Target, a YCII-related domain-containing protein from Actinomycetes: MTAPSLPHNDTVFVLTVTYNAPLKRVDELLQAHRDWLDSHFSSGLFLASGPRVPRTGGVILARAADRADVEALILTDPFVLGGVAYYDIVQFHPTRGPFAEPLVTGATVEQA

Starting binder, a 122-residue nanobody (VHH): QVQLVESGGGLVQAGGSLRLSCAASGRGVTILMTGWFRQAPGKERDIVAAIIKRDGSTYYADSVKGRFTISRDNAKNTVYLQMNSLKPEDTAVYYCNAYYVGEDRTPIRNSWGQGTQVTVSS

Here is the predicted structure of the unmutated complex.
């Protein structure tokens, strides 16, 4: 486990993305959005993401200490800059379950 | 809920200038970002410029960099788009969009204005 030395004071943010434009417009921005996601996976700020079922948007899991930083980050999403989506934010402390500790430590799975 | 009212559009000769205003109102809301978009006939709505309230940082589409300036007057809750060196290809309906939160800051929502026409004659 190569987790950061941060304490368990970080919280997890469930970011629900909802499309409010035709899927054709969303698809035109999709690669830029994925590149944006990848940069934040690389930094460890984003833990996981995926499309909603049915495809009405997406969900991103993020770990951070400061809600304001997450809000600022959302505004740089190409979907937001392109006017094709909006966000809902739920912040919680994971305290139960096999993933509660990994979620707050920011640990990532090392890939071969 | 945020209400956005654009103004300042009109007819101008190529090379001229216009200043668009986006006045925002709404009870119990905090605006996080305001952006200008434009839609030419037969085209999709595209971003022009945006300004973030927290740090004042700005974004510009490549086609308007150096010619357009976005700014904010917090006292009037108004965002401006100064458009200089206008070209016929800048002709479009310009829309204001704001991302905002309510008192609980949980949902981030957006709202669109009704649009203001800008026509640049050659």
């Amino acid at each position: 486990m190569t987790a950061p030395s941060l304490p368990h004071n970080d919280t997890v943010f469930v970011l629900t993305v909802t499309y409010n434009a035709p899927l054709k417009r969303v698809d035109e921005l999709l690669q830029a959005h994925r590149d944006w996601l990848d940069s934040h996976f690389s930094s460890g700020l984003f833990l996981a993401s995926g499309p909603r079922v049915p495809r009405t948007g997406g969900v991103i899991l993020a770990r951070a200490a400061d809600r304001a930083d997450v809000e600022a980050l959302i505004l740089t999403d190409p979907f937001v800059l392109g006017g094709v989506a909006y966000y809902d934010i739920v912040q919680f402390h994971p305290t139960r379950g096999p993933f509660a500790e990994p979620l707050v430590t920011g640990a990532t799975v090392e890939q071969a | 809920q945020v209400q956005l009212v654009e103004s300042g559009g009109g007819l101008v000769q190529a090379g001229g200038s216009l200043r668009l205003s986006c006045a925002a109102s709404g009870r119990g809301v905090t605006i996080l970002m305001t952006g200008w978009f434009r839609q030419a006939p037969g085209k999709e709505r595209d971003i022009v410029a945006a300004i973030i309230k927290r740090d004042g940082s700005t974004y510009y589409a490549d086609s308007v960099k150096g010619r357009f300036t976005i700014s904010r007057d917090n006292a009037k809750n108004t965002v401006y788009l100064q458009m200089n060196s206008l070209k016929p290809e800048d002709t479009a309906v310009y829309y204001c969009n704001a991302y905002y939160v309510g008192e609980d800051r949980t949902p981030i929502r957006n709202s669109w204005g009704q649009g203001t026409q800008v026509t640049v004659s050659s």

The site on the target comprises a strand (A85 to I89), a neighbouring helical surface from R67 to G82, and a patch around N20 and R25. The binder's CDR3 runs along the strand, while CDR1, CDR2 and framework residues meet the helices. Numbering is sequential along each chain, and all mutations are in the binder. None of these binders has been made or assayed, so structures and outcomes alike are computed. Each variant is compared with the parent sequence, the best design up to that point.

The first variant is P107T in CDR3, where the proline only grazes target Y87 and D88. The predicted effect on binding is strongly positive, and this becomes the parent sequence. T107 lies against target Y86 and D88 and hydrogen-bonds to D88. Threonine offers a hydroxyl and a backbone NH, both absent from proline, and probably suits an extended segment beside a strand better.

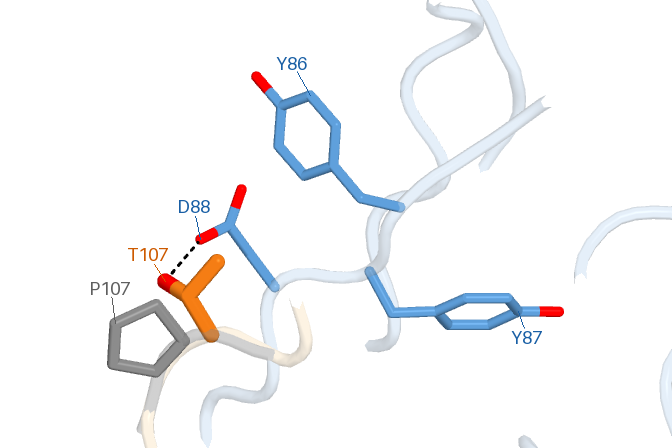
P107T beside target Y86, Y87 and D88, with the old side chain in gray, the new one in orange and target residues in blue. These views use one predicted model apiece and draw its polar contacts as dashes; the discussion ignores those that don't recur across predictions.

L32A shortens a CDR1 leucine that rests on target L75. Relative to the parent sequence, predicted binding is far worse. A32 still reaches L75, but binder T107 no longer packs against target Y86 and D88. Reduced cover of L75 may matter in this sequence context.

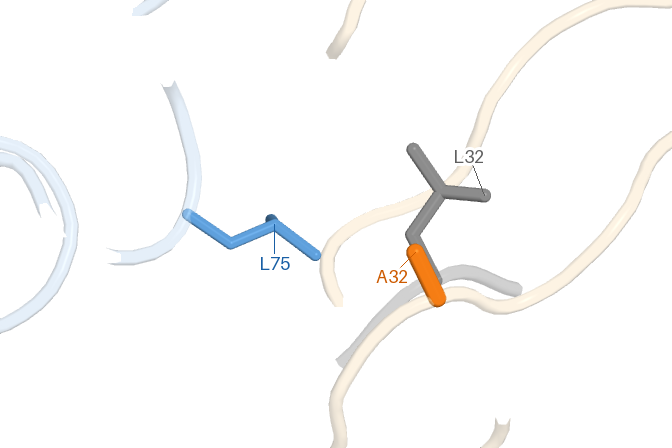
L32A beside target L75.

Y59N and Y99S are introduced together. Y59 in CDR2 has no stable target contact, whereas Y99 in CDR3 leans on target V80 and hydrogen-bonds to the backbone of A85. The computed effect is highly detrimental. N59 remains out of contact, and S99 only brushes target L75 and V80. Loss of the tyrosine's reach at 99 is a plausible cause, although the mutations are not separated.

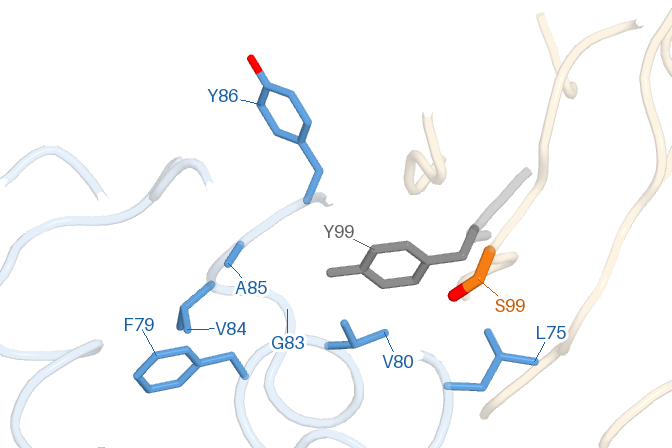
Y99S near target L75, V80, G83 and A85.

G102N and E103A alter CDR3 residues that have no persistent contact with the target. Following these mutations, predicted binding is enhanced, and both enter the parent sequence. Neither new residue engages the target. Binder R109 gains a salt bridge to target D88 and a hydrogen bond to the Y87 backbone, while T107 gives up its hydrogen bond and packing. An indirect effect on loop shape or charge is possible.

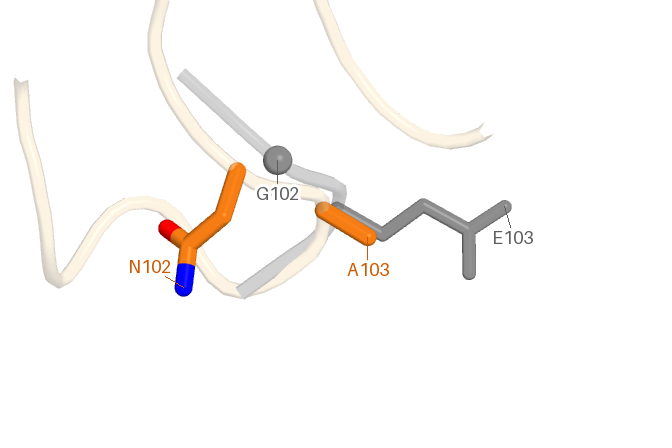
G102N and E103A, with no target residue near enough to be drawn.

T106W and I108Y enlarge CDR3 residues whose backbones pair with target I89 and Y87, respectively; the I108 side chain also sits against target I74 and I89. Modelled target engagement is greatly reduced. The pairing persists, W106 spreads over target F13, R67, I89 and Q91, and Y108 hydrogen-bonds to R67 and E71. However, binder R105 loses its salt bridge to target E71, and Y99 its bond to target A85. The rings may gain local contact by displacing the rest of the loop.

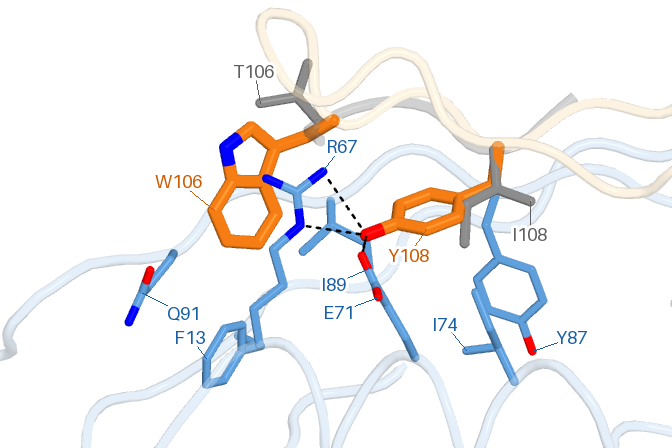
T106W and I108Y among target F13, R67, E71, I74, Y87, I89 and Q91.

Y99V is combined with R109Y. In the parent sequence, Y99 packs against target V80 and G83 and hydrogen-bonds to the V80 and A85 backbones, while R109 engages target Y86, Y87 and D88. Much weaker binding is computed. V99 makes only nonpolar contact with target L75 and V80, and Y109 scarcely reaches Y86. Either the missing hydrogen bonds or the lost salt bridge to D88 could contribute.

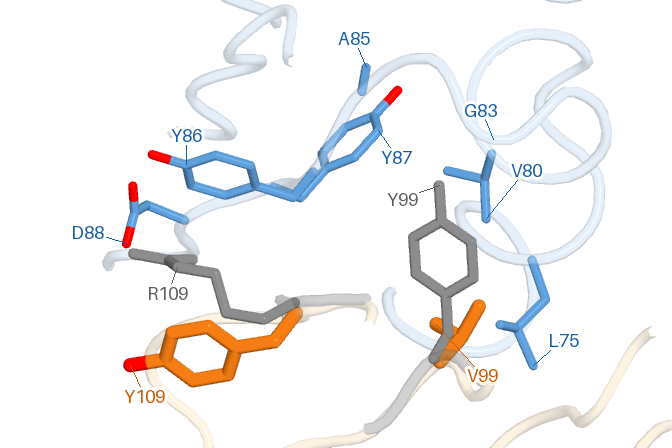
Y99V and R109Y near target L75, V80, A85, Y86 and D88.

I108V removes one methyl group from the side chain lying between target I74 and I89. The predicted effect on binding is strongly negative. V108 keeps the backbone pairing and the contact with I74 but no longer reaches I89. This single mutation suggests that the full length of isoleucine is needed to bridge the target's helix and strand.

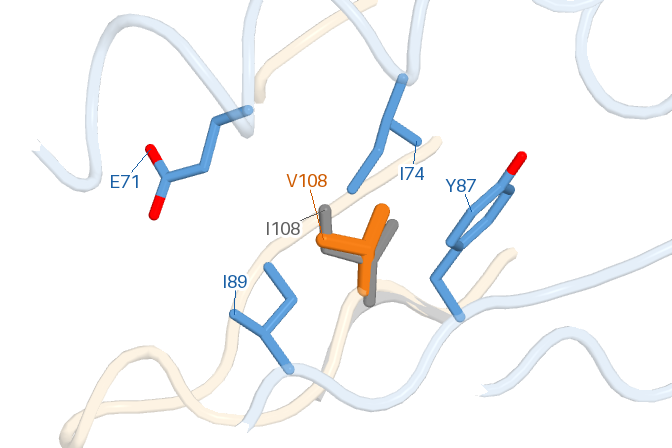
I108V among target E71, I74, Y87 and I89.

Y99R and T107E place charges at the tyrosine bonded to target V80 and A85 and at a threonine now only lightly touching target Y87 and D88. Against the parent sequence, the variant is predicted to bind far worse. R99 preserves the hydrogen bonds to the target backbone but brings a positive charge against nonpolar L75 and V80. E107 puts a carboxylate next to that of target D88. Both placements appear chemically unfavorable.

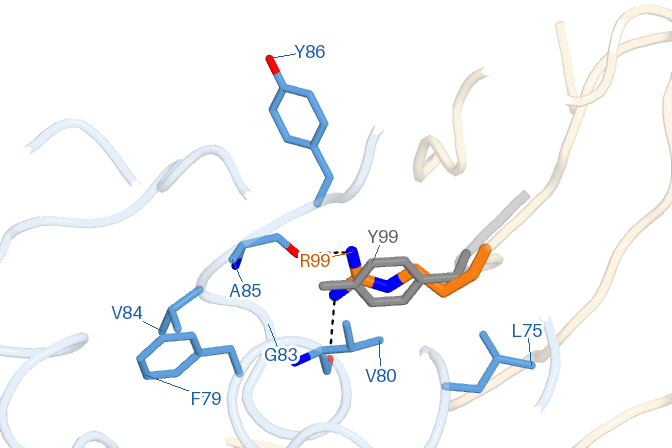
Y99R near target L75, V80, G83 and A85.

K53T changes a CDR2 residue with no lasting target contact, and T107L replaces the threonine at the edge of target Y87 and D88. The computed effect is about neutral, and the parent sequence is retained. T53 stays clear of the target, while L107 rests on target D88. Position 107 thus seems to tolerate an uncharged side chain without a hydroxyl.

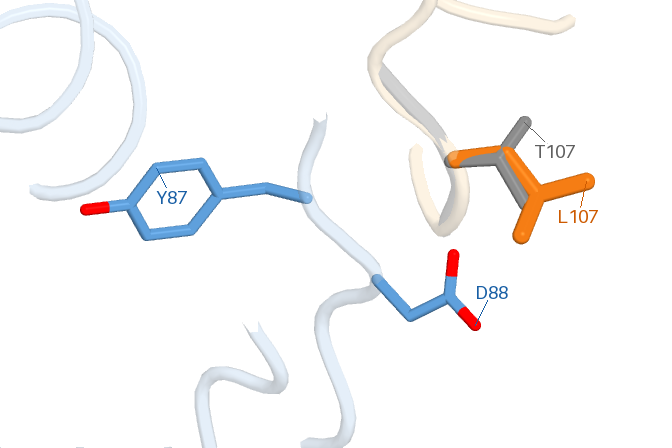
T107L beside target Y87 and D88.

Y99I and T106V substitute aliphatic residues for the tyrosine bonded to target V80 and A85 and the threonine paired with target I89. Following these mutations, predicted binding is sharply reduced. V106 adds packing against target I89, and I99 contacts L75 and V80 without hydrogen bonding. Binder R109 also loses its salt bridge to target D88. The nonpolar contact apparently fails to offset these polar losses.

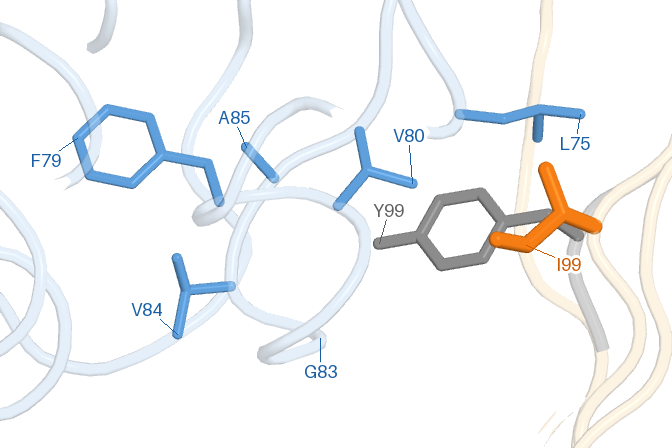
Y99I near target L75, V80, G83 and A85.

T106M is paired with N110T. T106 binds target I89 through its backbone, and N110 hydrogen-bonds to target N20. Modelled target engagement falls far below that of the parent sequence. M106 retains the pairing without adding contact, T110 has no stable partner, and binder Y99 loses its bond to target A85. Threonine may be too short to reach N20, loosening this end of CDR3.

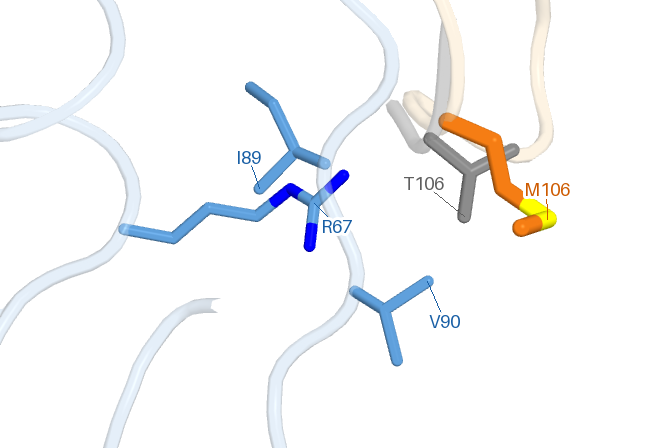
T106M near target R67, I89 and V90.

R54W and N110S replace a CDR2 arginine that skims target A68 and A72 and the asparagine bonded to target N20. Far weaker binding is computed. The complex cannot be modelled with confidence, so no contacts can be assigned to the new residues and the cause remains open.

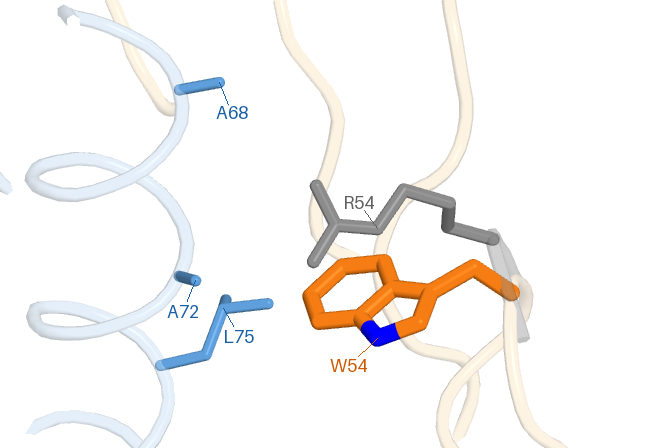
R54W near target A68, A72 and L75.

T106W and I108W put indoles at the positions paired with target I89 and Y87, removing the isoleucine between I74 and I89. The predicted effect on binding is strongly negative. W106 covers target R67, I89 and Q91, and W108 touches E71, I74, L75, Y87 and I89. Binder R109 loses its bond to the target Y87 backbone. As with the earlier aromatic pair, which shares W106, the added bulk may disturb the loop's fit.

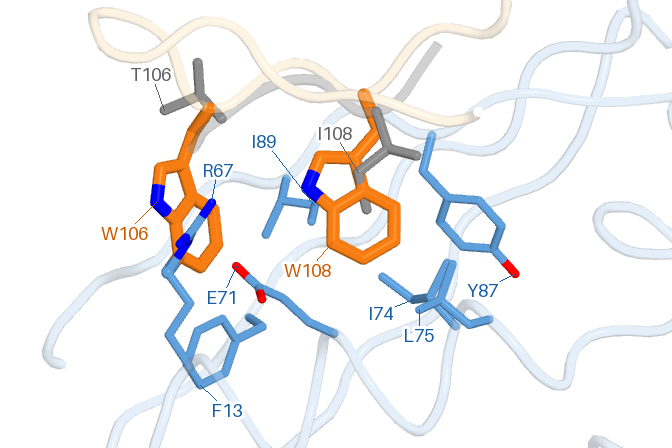
T106W and I108W among target F13, R67, E71, I74, L75, Y87 and I89.

Y99N and T107Y exchange the tyrosine bonded to target V80 and A85 and the threonine bordering target Y87 and D88. Predicted binding is roughly equivalent to that of the parent sequence, which is retained. N99 makes only marginal contact with target L75 and V80, and Y107 lies against D88. The contacts do not explain this tolerance. Y107 may compensate, but in any case Y99 is not indispensable in every context.

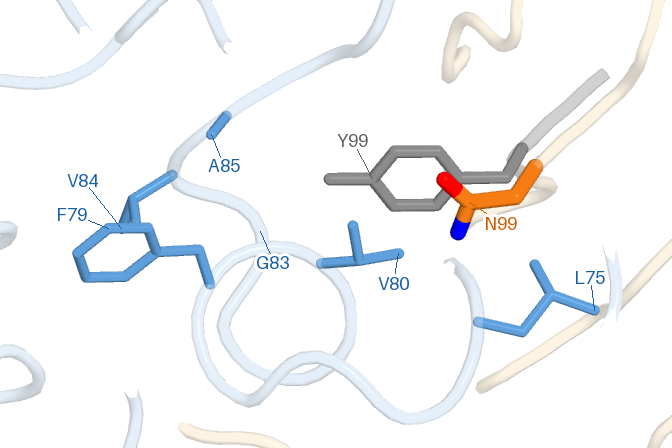
Y99N near target L75, V80, G83 and A85.

Y99M and I108Y alter the tyrosine bonded to target V80 and A85 and the isoleucine spanning target I74 and I89. The computed effect is highly detrimental. M99 packs against target I74, L75 and V80 without hydrogen bonding, Y108 bonds to target E71, and binder N110 loses its bond to target N20. A poor fit of the ring at 108 is plausible, although the change at 99 may also contribute.

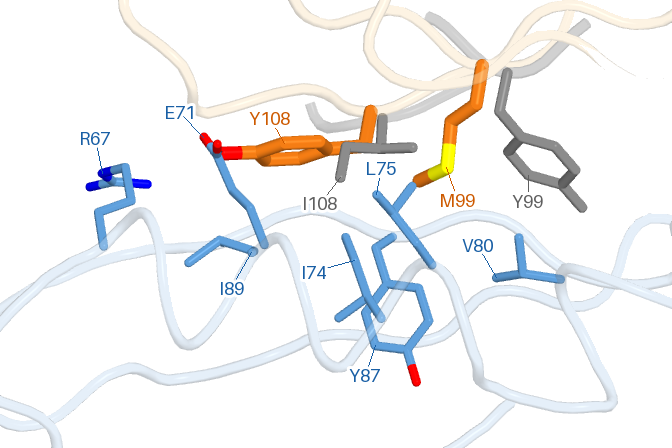
Y99M and I108Y among target E71, I74, L75, V80, Y87 and I89.

L32A is combined with Y100W. L32 rests on target L75, and Y100 in CDR3 has no consistent target contact. Following these mutations, predicted binding is enhanced, and both join the parent sequence. A32 still touches L75, while W100 makes no stable contact with the target. Binder T107 now hydrogen-bonds to target D88 and the Y87 backbone, and R109 trades its bond to Y87 for one to Y86. Since L32A alone was unfavorable earlier, its effect seems to depend on context. The larger W100 may compensate within the binder, but N102 and A103 are also now present.

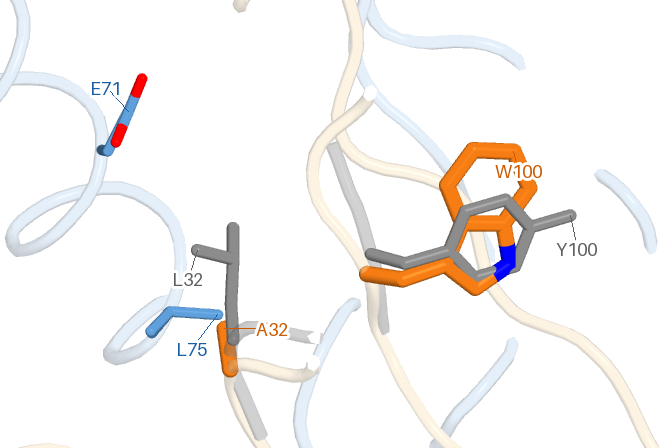
L32A and Y100W near target E71 and L75.

M33R and T106F replace a CDR1 methionine that contacts target V80 and the threonine paired with target I89. Modelled target engagement is greatly reduced. No reliable binding arrangement emerges, so the new contacts are unknown. A charge beside V80 or a ring at 106 could be responsible.

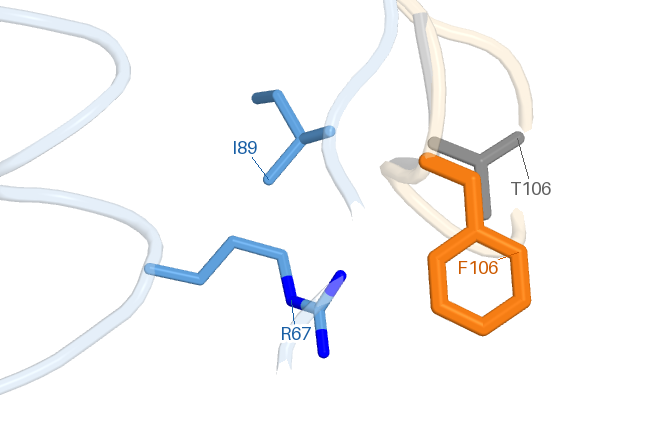
T106F near target R67 and I89.

The best design overall carries L32A, Y100W, G102N, E103A and P107T. It has a confidently modelled interface and is predicted to bind far better than the starting nanobody.

Final sequence: QVQLVESGGGLVQAGGSLRLSCAASGRGVTIAMTGWFRQAPGKERDIVAAIIKRDGSTYYADSVKGRFTISRDNAKNTVYLQMNSLKPEDTAVYYCNAYWVNADRTTIRNSWGQGTQVTVSS

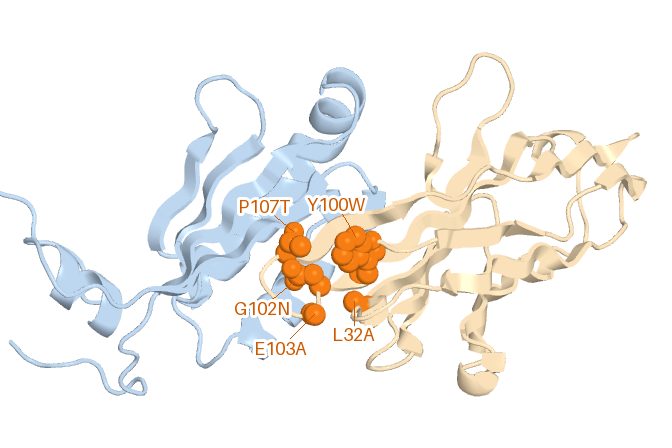
The final complex, with the target in pale blue, the binder in pale orange and side chains that differ from the start as orange spheres.

Against this target, the predictions favor a CDR3 that pairs with the strand through the backbones of binder residues 106 and 108. Isoleucine is preferred at 108, where it bridges target I74 and I89. Valine appears too short, and variants with aromatic residues there or with any replacement of T106 all fare poorly, though only alongside other mutations. At 107, the predictions favor threonine over proline; leucine and tyrosine are tolerated in the combinations tried, whereas an acid facing target D88 is best avoided.

Around this core, the favored design keeps binder R105 and R109 opposite target E71 and D88, N110 opposite target N20, and framework D46 opposite target R25. Tyrosine is the best-supported choice at 99, combining packing on target V80 with hydrogen bonds to the target backbone, although asparagine is tolerated together with Y107. Nonpolar binder residues at 32, 33 and 47 cover target L75, V80 and L81, with alanine at 32 favored only in the sequence containing W100, N102 and A103. Additional contact from bulky side chains does not by itself improve predicted binding, while changes to CDR3 residues away from the interface can.